The surface this nanobody covers is mostly helical and rich in acidic side chains, with a tyrosine, an isoleucine and a few basic residues set among them. It belongs to a CARD domain-containing protein from Branchiostoma. All structures and binding outcomes described here come from a prediction model, not from measurement.

The target sequence: MKDSLLQILQLHRLDLVVNLSYNIDTVVDYLYRGEVITREEKDTIICHGRQEDRVKCLLDILETKDDDAFYDFRDILVKTGPPHLPLLLDGKTCVSSDQSSKTTGKS

The starting nanobody: EVQLLESGGGEVQPGGSLRLSCAASGFTLNILSSHWYRQAPGKQREWVSTILYDGSTHYAESVKGRFTISRDNAKNTLYLQMSSLRAEDTAVYYCARLGVDPGFPRVWGQGTLVTVKP

The two are predicted to dock like this:
């Protein structure tokens, strides 16, 4: 995963742990069924007794993946809620505004 | 039934261009992120590009500036415009969509071969 996406996950790690814990098993199931994580990774996550520890384990696993895992994780959060979590992953609270698009050809 | 079908592959010379298409049926592309992947002979499948539900685009470093992902919601079709093609771009290209329902894993197309001749 590229450094800019890693930084977003790391910046918001505590918010993700707090706000995702009660829904973590649903999120993990979607990630497994979507082939974002393997069965072995799912089993490693759900072996943790505390839901907060499951979120931490998931985030550690996601950081080892390619950029597509970041976007798939965001899509799952859009579907599962709560709705403020995907906004954190958009970088809207960090003003890395889309000004880079004017030199990279995005319009 | 949910399906993705790639087309537009072929043989090109270095520096050439191709446009790949991915027609979706049984679901609407603009709900979730859609991806292009590629797999060169004897190598692992690698991520190429993503378009988000809101239209934002992202690229692997190896293709940035040369490839453009787009989506036509009216045709329910994903595109990959490839330019300045190199021998290292030779691969089978796949489109994919995330699986978000129980019993529906990630949806993959069958792939379309791109060959860049030396």
């Amino acid at each position: 995963m590229k450094d800019s996406l890693l930084q977003i996950l790391q910046l918001h790690r505590l918010d993700l742990v707090v706000n995702l814990s009660y829904n973590i098993d649903t999120v993990v199931d979607y990630l497994y069924r979507g082939e974002v994580i393997t069965r072995e990774e799912k089993d490693t996550i759900i072996c943790h007794g505390r839901q907060e520890d499951r979120v931490k384990c998931l985030l550690d696993i996601l950081e080892t993946k390619d950029d597509d895992a970041f976007y798939d994780f965001r899509d799952i959060l859009v579907k599962t809620g709560p709705p403020h979590l995907p906004l954190l992953l958009d970088g809207k609270t960090c003003v890395s505004s889309d000004q880079s698009s004017k030199t990279t050809g995005k319009s | 039934e949910v399906q993705l079908l790639e087309s537009g592959g072929g043989e090109v010379q270095p520096g050439g261009s191709l446009r790949l298409s991915c027609a979706a049926s049984g679901f609407t592309l603009n709900i979730l992120s859609s991806h292009w992947y590629r797999q060169a002979p004897g190598k692992q499948r690698e991520w190429v590009s993503t378009i988000l539900y809101d239209g934002s685009t992202h690229y692997a470093e190896s293709v940035k500036g040369r490839f453009t992902i787009s989506r036509d919601n009216a045709k329910n079709t994903l595109y990959l415009q490839m330019s300045s093609l190199r021998a290292e771009d030779t691969a089978v290209y796949y489109c994919a969509r995330l699986g978000v329902d129980p019993g529906f894993p990630r949806v993959w197309g069958q792939g379309t071969l791109v060959t860049v001749k030396p």

Residues are numbered sequentially along each chain, not by an antibody scheme. Each design is built on the best one so far, called the reference, and compared with it.

## Lysine at position 98

What does Leu98 to Lys do in the binder's CDR3 loop? It is predicted to be harmful, so the starting design remains the reference. Leucine rests against the target's Gly34, Asp72 and Ile76. Lysine forms a salt bridge with Asp72 but gives up Gly34 and Ile76, which suggests that the charge pair does not repay the lost nonpolar fit.

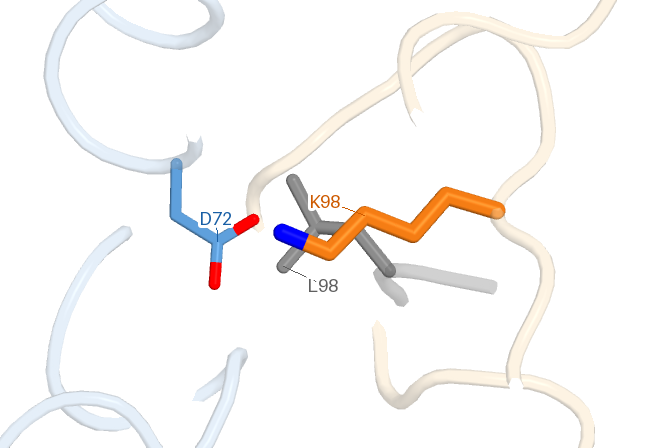
Leu98 to Lys near target Asp72, with the old side chain in gray laid onto the new pose, the new one in orange and the target in blue. Throughout, dashed lines are the polar contacts of just the one model drawn; the description keeps to bonds found in a majority of the models.

## Histidine at position 98

How does Leu98 to His compare? This design is far inferior by the score. The model cannot place the binder reliably, so there are no new contacts to read. A flat, polar ring may sit poorly where leucine meets target Gly34 and Ile76.

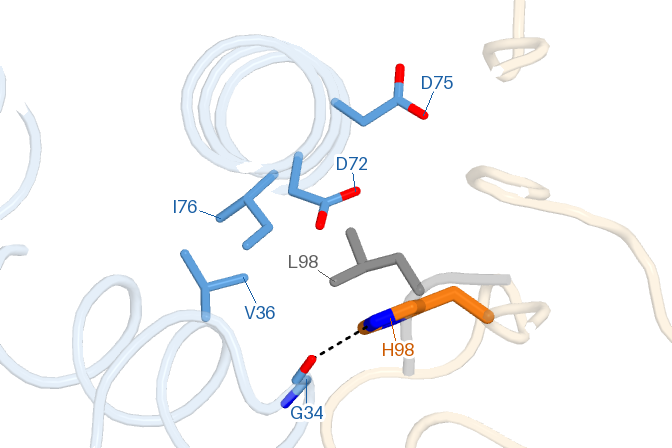
Leu98 to His among target Gly34, Asp72, Asp75 and Ile76.

## Alanine at position 105

What about Pro105 to Ala, farther along CDR3? The substitution is predicted to be very helpful, and this design becomes the reference. Proline only grazes target Arg33 and Glu35, and alanine lies just as lightly by Arg33 and Gly34.

The pose shifts, however: binder Phe104 now settles against target Tyr30 and Ile76, and binder Trp47 reaches target Asp66. Proline restricts the backbone, so removing it probably lets the loop bring its neighboring aromatic ring onto the surface.

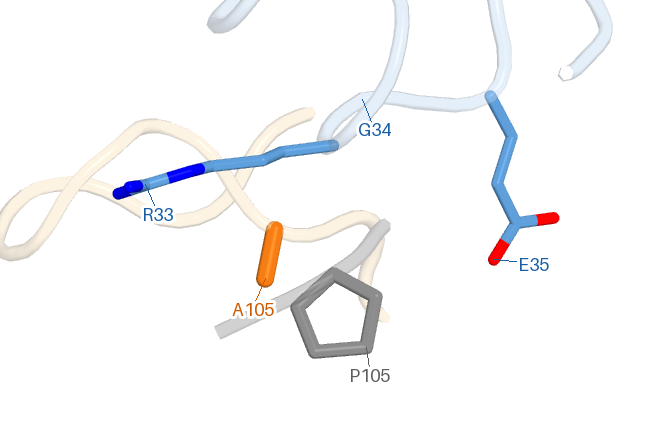
Pro105 to Ala beside target Arg33, Gly34 and Glu35.

## Glutamate at position 98

How does the new reference respond to Leu98 to Glu? The result is far inferior by the score, with no dependable binding arrangement. Glutamate would replace leucine's nonpolar contacts with a negative charge next to target Asp72, making repulsion a likely cause.

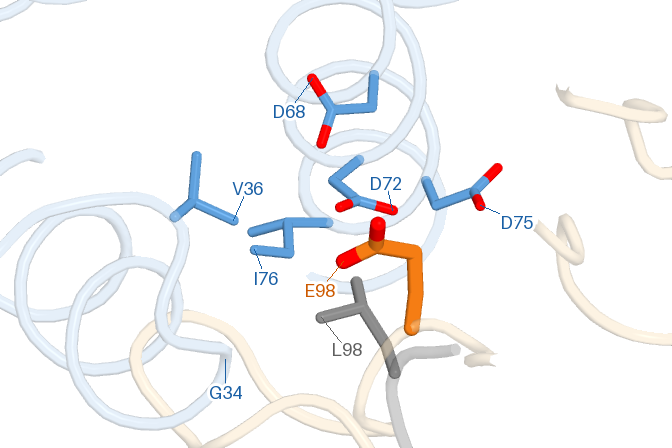
Leu98 to Glu, overlaid on the earlier pose, with target Gly34, Asp72, Asp75 and Ile76.

## Positions 50, 103 and 104

What happens when Thr50 to Met in CDR2 joins Gly103 to Trp and Phe104 to Leu in CDR3? Together they are predicted to be very harmful, and the binder's placement becomes uncertain. In the reference, Thr50 touches target Tyr71, Gly103 skims Tyr30 and Arg33, and Phe104 lies against Tyr30, Ile76 and Lys79. Added bulk or the lost phenyl ring could be responsible, but this design cannot separate them.

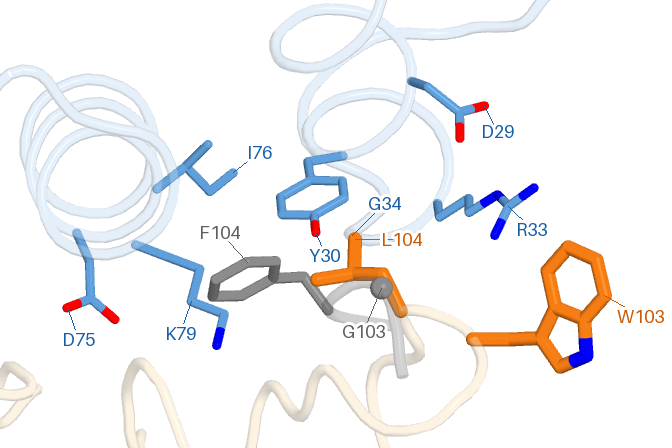
Gly103 to Trp and Phe104 to Leu near target Tyr30, Arg33, Ile76 and Lys79.

## Tryptophan at position 53

Does Tyr53 to Trp in CDR2 make a difference? It is predicted to be harmless but brings no clear gain, so tyrosine stays. Both rings lean on target Arg74, while only tyrosine makes a hydrogen bond to it. That bond appears dispensable when an aromatic contact remains.

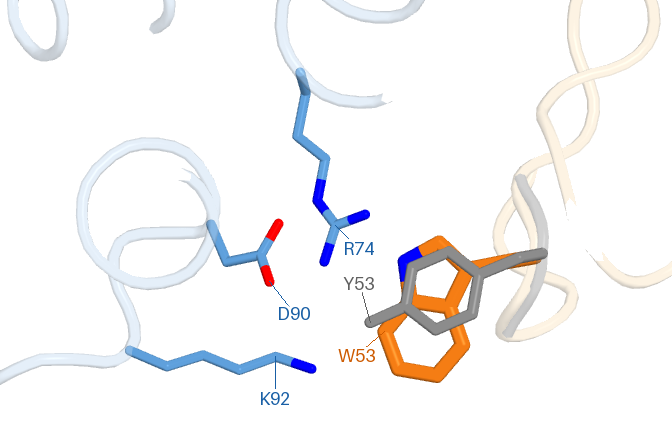
Tyr53 to Trp with target Arg74, Asp90 and Lys92.

## Positions 33, 53 and 104

What comes of Ser33 to Asp, Tyr53 to Ile and Phe104 to Tyr, one substitution in each CDR? By the score, the combination is far inferior. The binder adopts a different pose, trading Ser33's hydrogen bonds to target Asp75 for a salt bridge from Asp33 to target Lys79. Neither Ile53 nor Tyr104 keeps a lasting contact. Repulsion from Asp75 might drive the move, though no single substitution can be blamed.

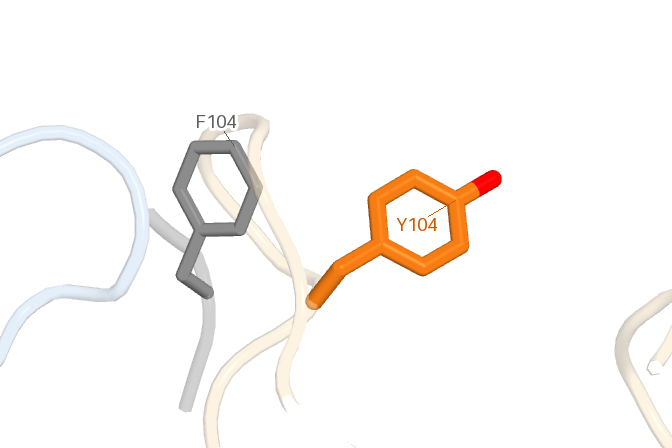
Phe104 to Tyr, with the old binder superimposed on the new pose.

## Positions 50, 98 and 104

And Thr50 to Leu with Leu98 to Thr and Phe104 to Trp? This set is predicted to be strongly harmful. Leu50 adds contact with target Asp68, and Trp104 adds Asp75 and a hydrogen bond to the backbone of Tyr30. But the shorter Thr98 loses its hold on the target, while binder His35 and Trp47 no longer rest on Asp68 and Asp66, respectively. The losses seem to outweigh the local gains.

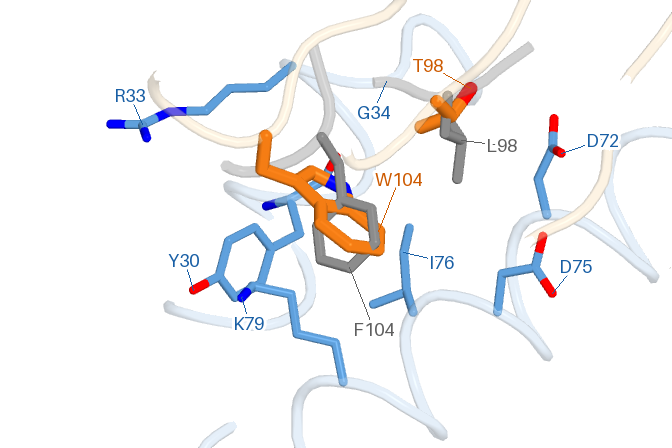
Leu98 to Thr and Phe104 to Trp amid target Tyr30, Gly34, Asp72, Asp75, Ile76 and Lys79.

## Glycine at position 35

What follows from His35 to Gly in CDR1? The design is far inferior by the score, and the model finds no convincing complex. Histidine sits against target Asp68 and hydrogen-bonds to Asp72. Glycine has no side chain to offer these acids, and it may also loosen the binder's backbone.

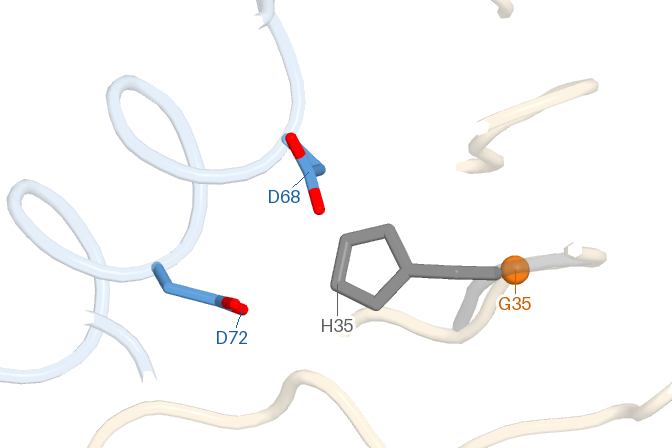
His35 to Gly, overlaid on the earlier pose, with target Asp68 and Asp72.

## Phenylalanine at position 106

How does Arg106 to Phe fare in CDR3? It is predicted to be very harmful, leaving the pose unresolved. Arginine hydrogen-bonds to the target backbone at Arg33 and Gly34, lies along Gly34 and Glu35, and forms a salt bridge with Asp72. A rigid, uncharged ring is probably a poor match for this acidic patch.

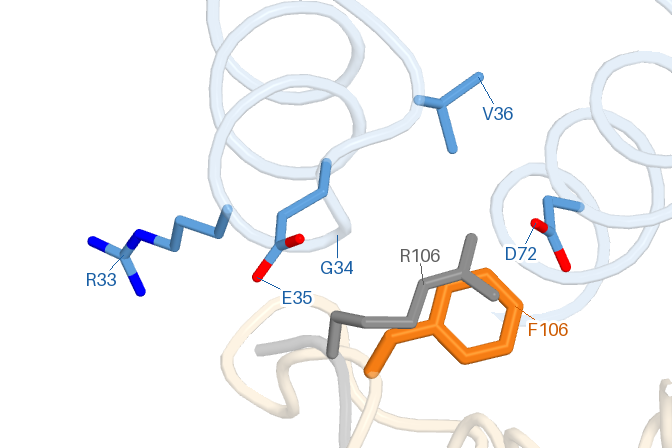
Arg106 to Phe, overlaid on the earlier pose, with target Arg33, Gly34, Glu35 and Asp72.

## Lysine at position 105

What does Ala105 to Lys do next door? The design is superior by the score and takes over as the reference. Alanine brushes target Arg33 and Gly34, and lysine brushes only Arg33, so the contacts do not explain the gain. Extra positive charge may suit the generally acidic surface.

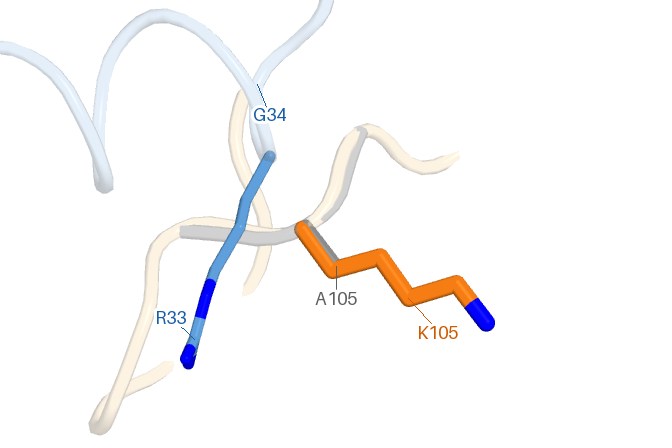
Ala105 to Lys beside target Arg33 and Gly34.

## Methionine at position 50

What is the effect of Thr50 to Met alone? It is predicted to be very harmful. Methionine touches target Tyr71 as threonine does, but binder Trp47 loses contact with target Asp66. The longer side chain may nudge the neighboring framework out of place.

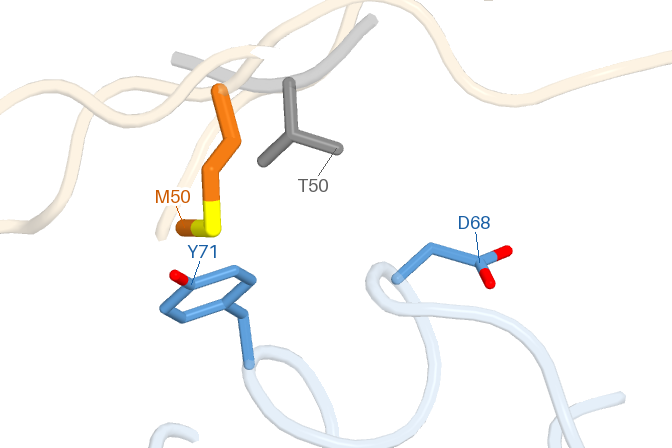
Thr50 to Met with target Asp68 and Tyr71.

## Alanine at position 33

Does Ser33 to Ala matter in CDR1? The design is about level by the score, and the reference keeps serine. Alanine loses the side-chain hydrogen bond to target Asp75 but preserves the one from its backbone, suggesting that the hydroxyl adds little.

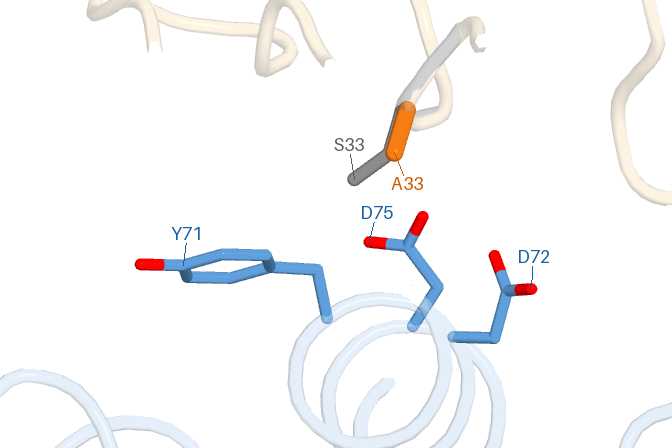
Ser33 to Ala near target Tyr71, Asp72 and Asp75.

## Positions 31, 56 and 106

How do Ile31 to Thr in CDR1, Ser56 to Asp in CDR2 and Arg106 to Lys in CDR3 act together? They are predicted to be helpful, and all three enter the reference. Positions 31 and 56 make no persistent target contact before or after. Lys106 keeps the backbone hydrogen bond with target Arg33 and still lies along Gly34 and Glu35.

Arginine's hydrogen bond to Gly34 and salt bridge to Asp72 disappear, as does the contact between binder Thr50 and target Tyr71. The contacts therefore leave the gain unexplained, and it cannot be assigned to any one substitution.

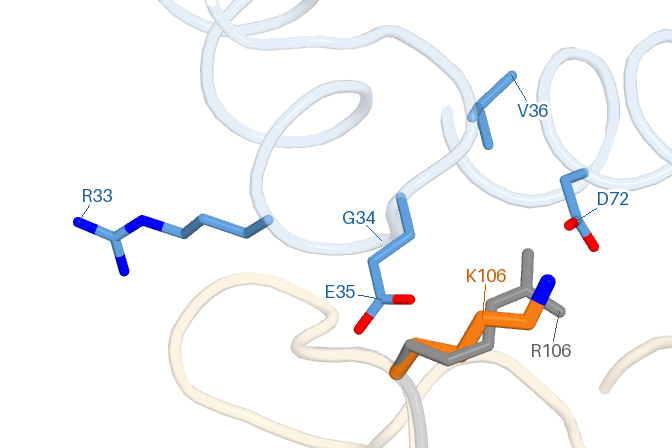
Arg106 to Lys with target Arg33, Gly34, Glu35 and Asp72.

## Positions 58, 101 and 103

What about His58 to Tyr in CDR2, with Asp101 to Arg and Gly103 to Met in CDR3? This design is far inferior by the score and has no trustworthy pose. In the reference, His58 touches and hydrogen-bonds to target Tyr71, Asp101 pairs with target Lys79, and Gly103 sits lightly by Tyr30 and Arg33. Reversing the charge opposite Lys79 is a plausible cause, though the other substitutions may contribute.

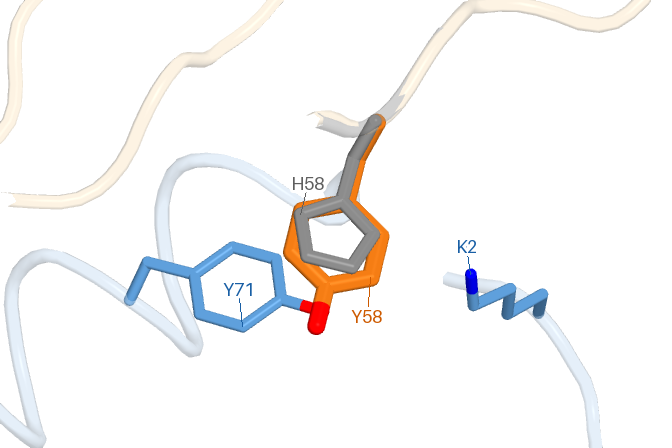
His58 to Tyr, overlaid on the earlier pose, with target Lys2 and Tyr71.

## Serine at position 106

Where does Lys106 to Ser lead? It is predicted to be very harmful, and the model no longer settles on a placement. Serine is probably too short to lie along target Gly34 and Glu35. Since phenylalanine also fares badly here, the position appears to favor the length and positive charge that arginine and lysine share.

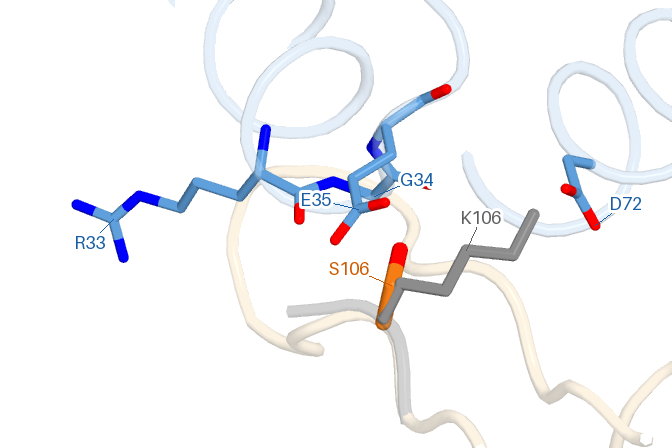
Lys106 to Ser, overlaid on the earlier pose, with target Arg33, Gly34, Glu35 and Asp72.

## Lysine at position 98 in a changed loop

How does Leu98 to Lys behave now that binder positions 105 and 106 are lysines? The design is far inferior by the score, so leucine stays. Lys98 forms salt bridges with target Asp72 and Asp75 and retains Ile76, and binder Thr50 regains target Tyr71. Yet position 98 leaves Gly34, and binder His35, Trp47 and Phe104 lose their close fit with target Asp72, Asp66 and Ile76, respectively. The new charge pairs seem to come at the expense of the surrounding interface.

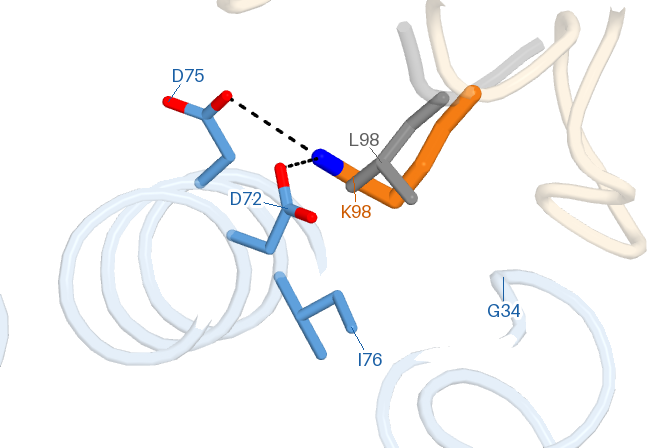
Leu98 to Lys among target Gly34, Asp72, Asp75 and Ile76.

## What this target wants

The best design overall carries Ile31 to Thr, Ser56 to Asp, Pro105 to Lys and Arg106 to Lys. It is far superior to the start by the score, and its interface is modelled with confidence.

Its sequence: EVQLLESGGGEVQPGGSLRLSCAASGFTLNTLSSHWYRQAPGKQREWVSTILYDGDTHYAESVKGRFTISRDNAKNTLYLQMSSLRAEDTAVYYCARLGVDPGFKKVWGQGTLVTVKP

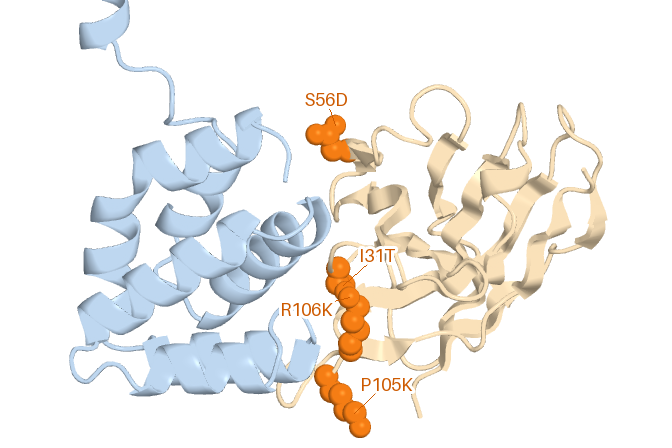
The final complex, with the target in pale blue, the binder in pale orange and side chains that differ from the start as orange spheres.

The predictions favor a CDR3 that combines nonpolar fit with well-placed charge. That means leucine at 98 against target Gly34, Asp72 and Ile76, a long, positive side chain at 106 along Gly34 and Glu35, and alanine or preferably lysine in place of proline at 105. Binder Phe104 covers target Tyr30, Ile76 and Lys79, and binder Asp101 pairs with Lys79, although neither is varied alone.

Outside that loop, the favored design meets the target's acids with hydrogen bonds: binder His35 to Asp72, Tyr37 to Asp68, Trp108 to Glu35, and the backbone of a small residue at 33 to Asp75. Binder Leu52 and His58 hold target Tyr71, Trp47 spans target Asp66 through Asp68, and either tyrosine or tryptophan at 53 serves against target Arg74.

The predictions argue against charged or polar replacements at binder position 98, methionine at 50, glycine at 35, and phenylalanine or serine at 106. Even on this acidic surface, they favor keeping a well-seated leucine over trading it for a salt bridge.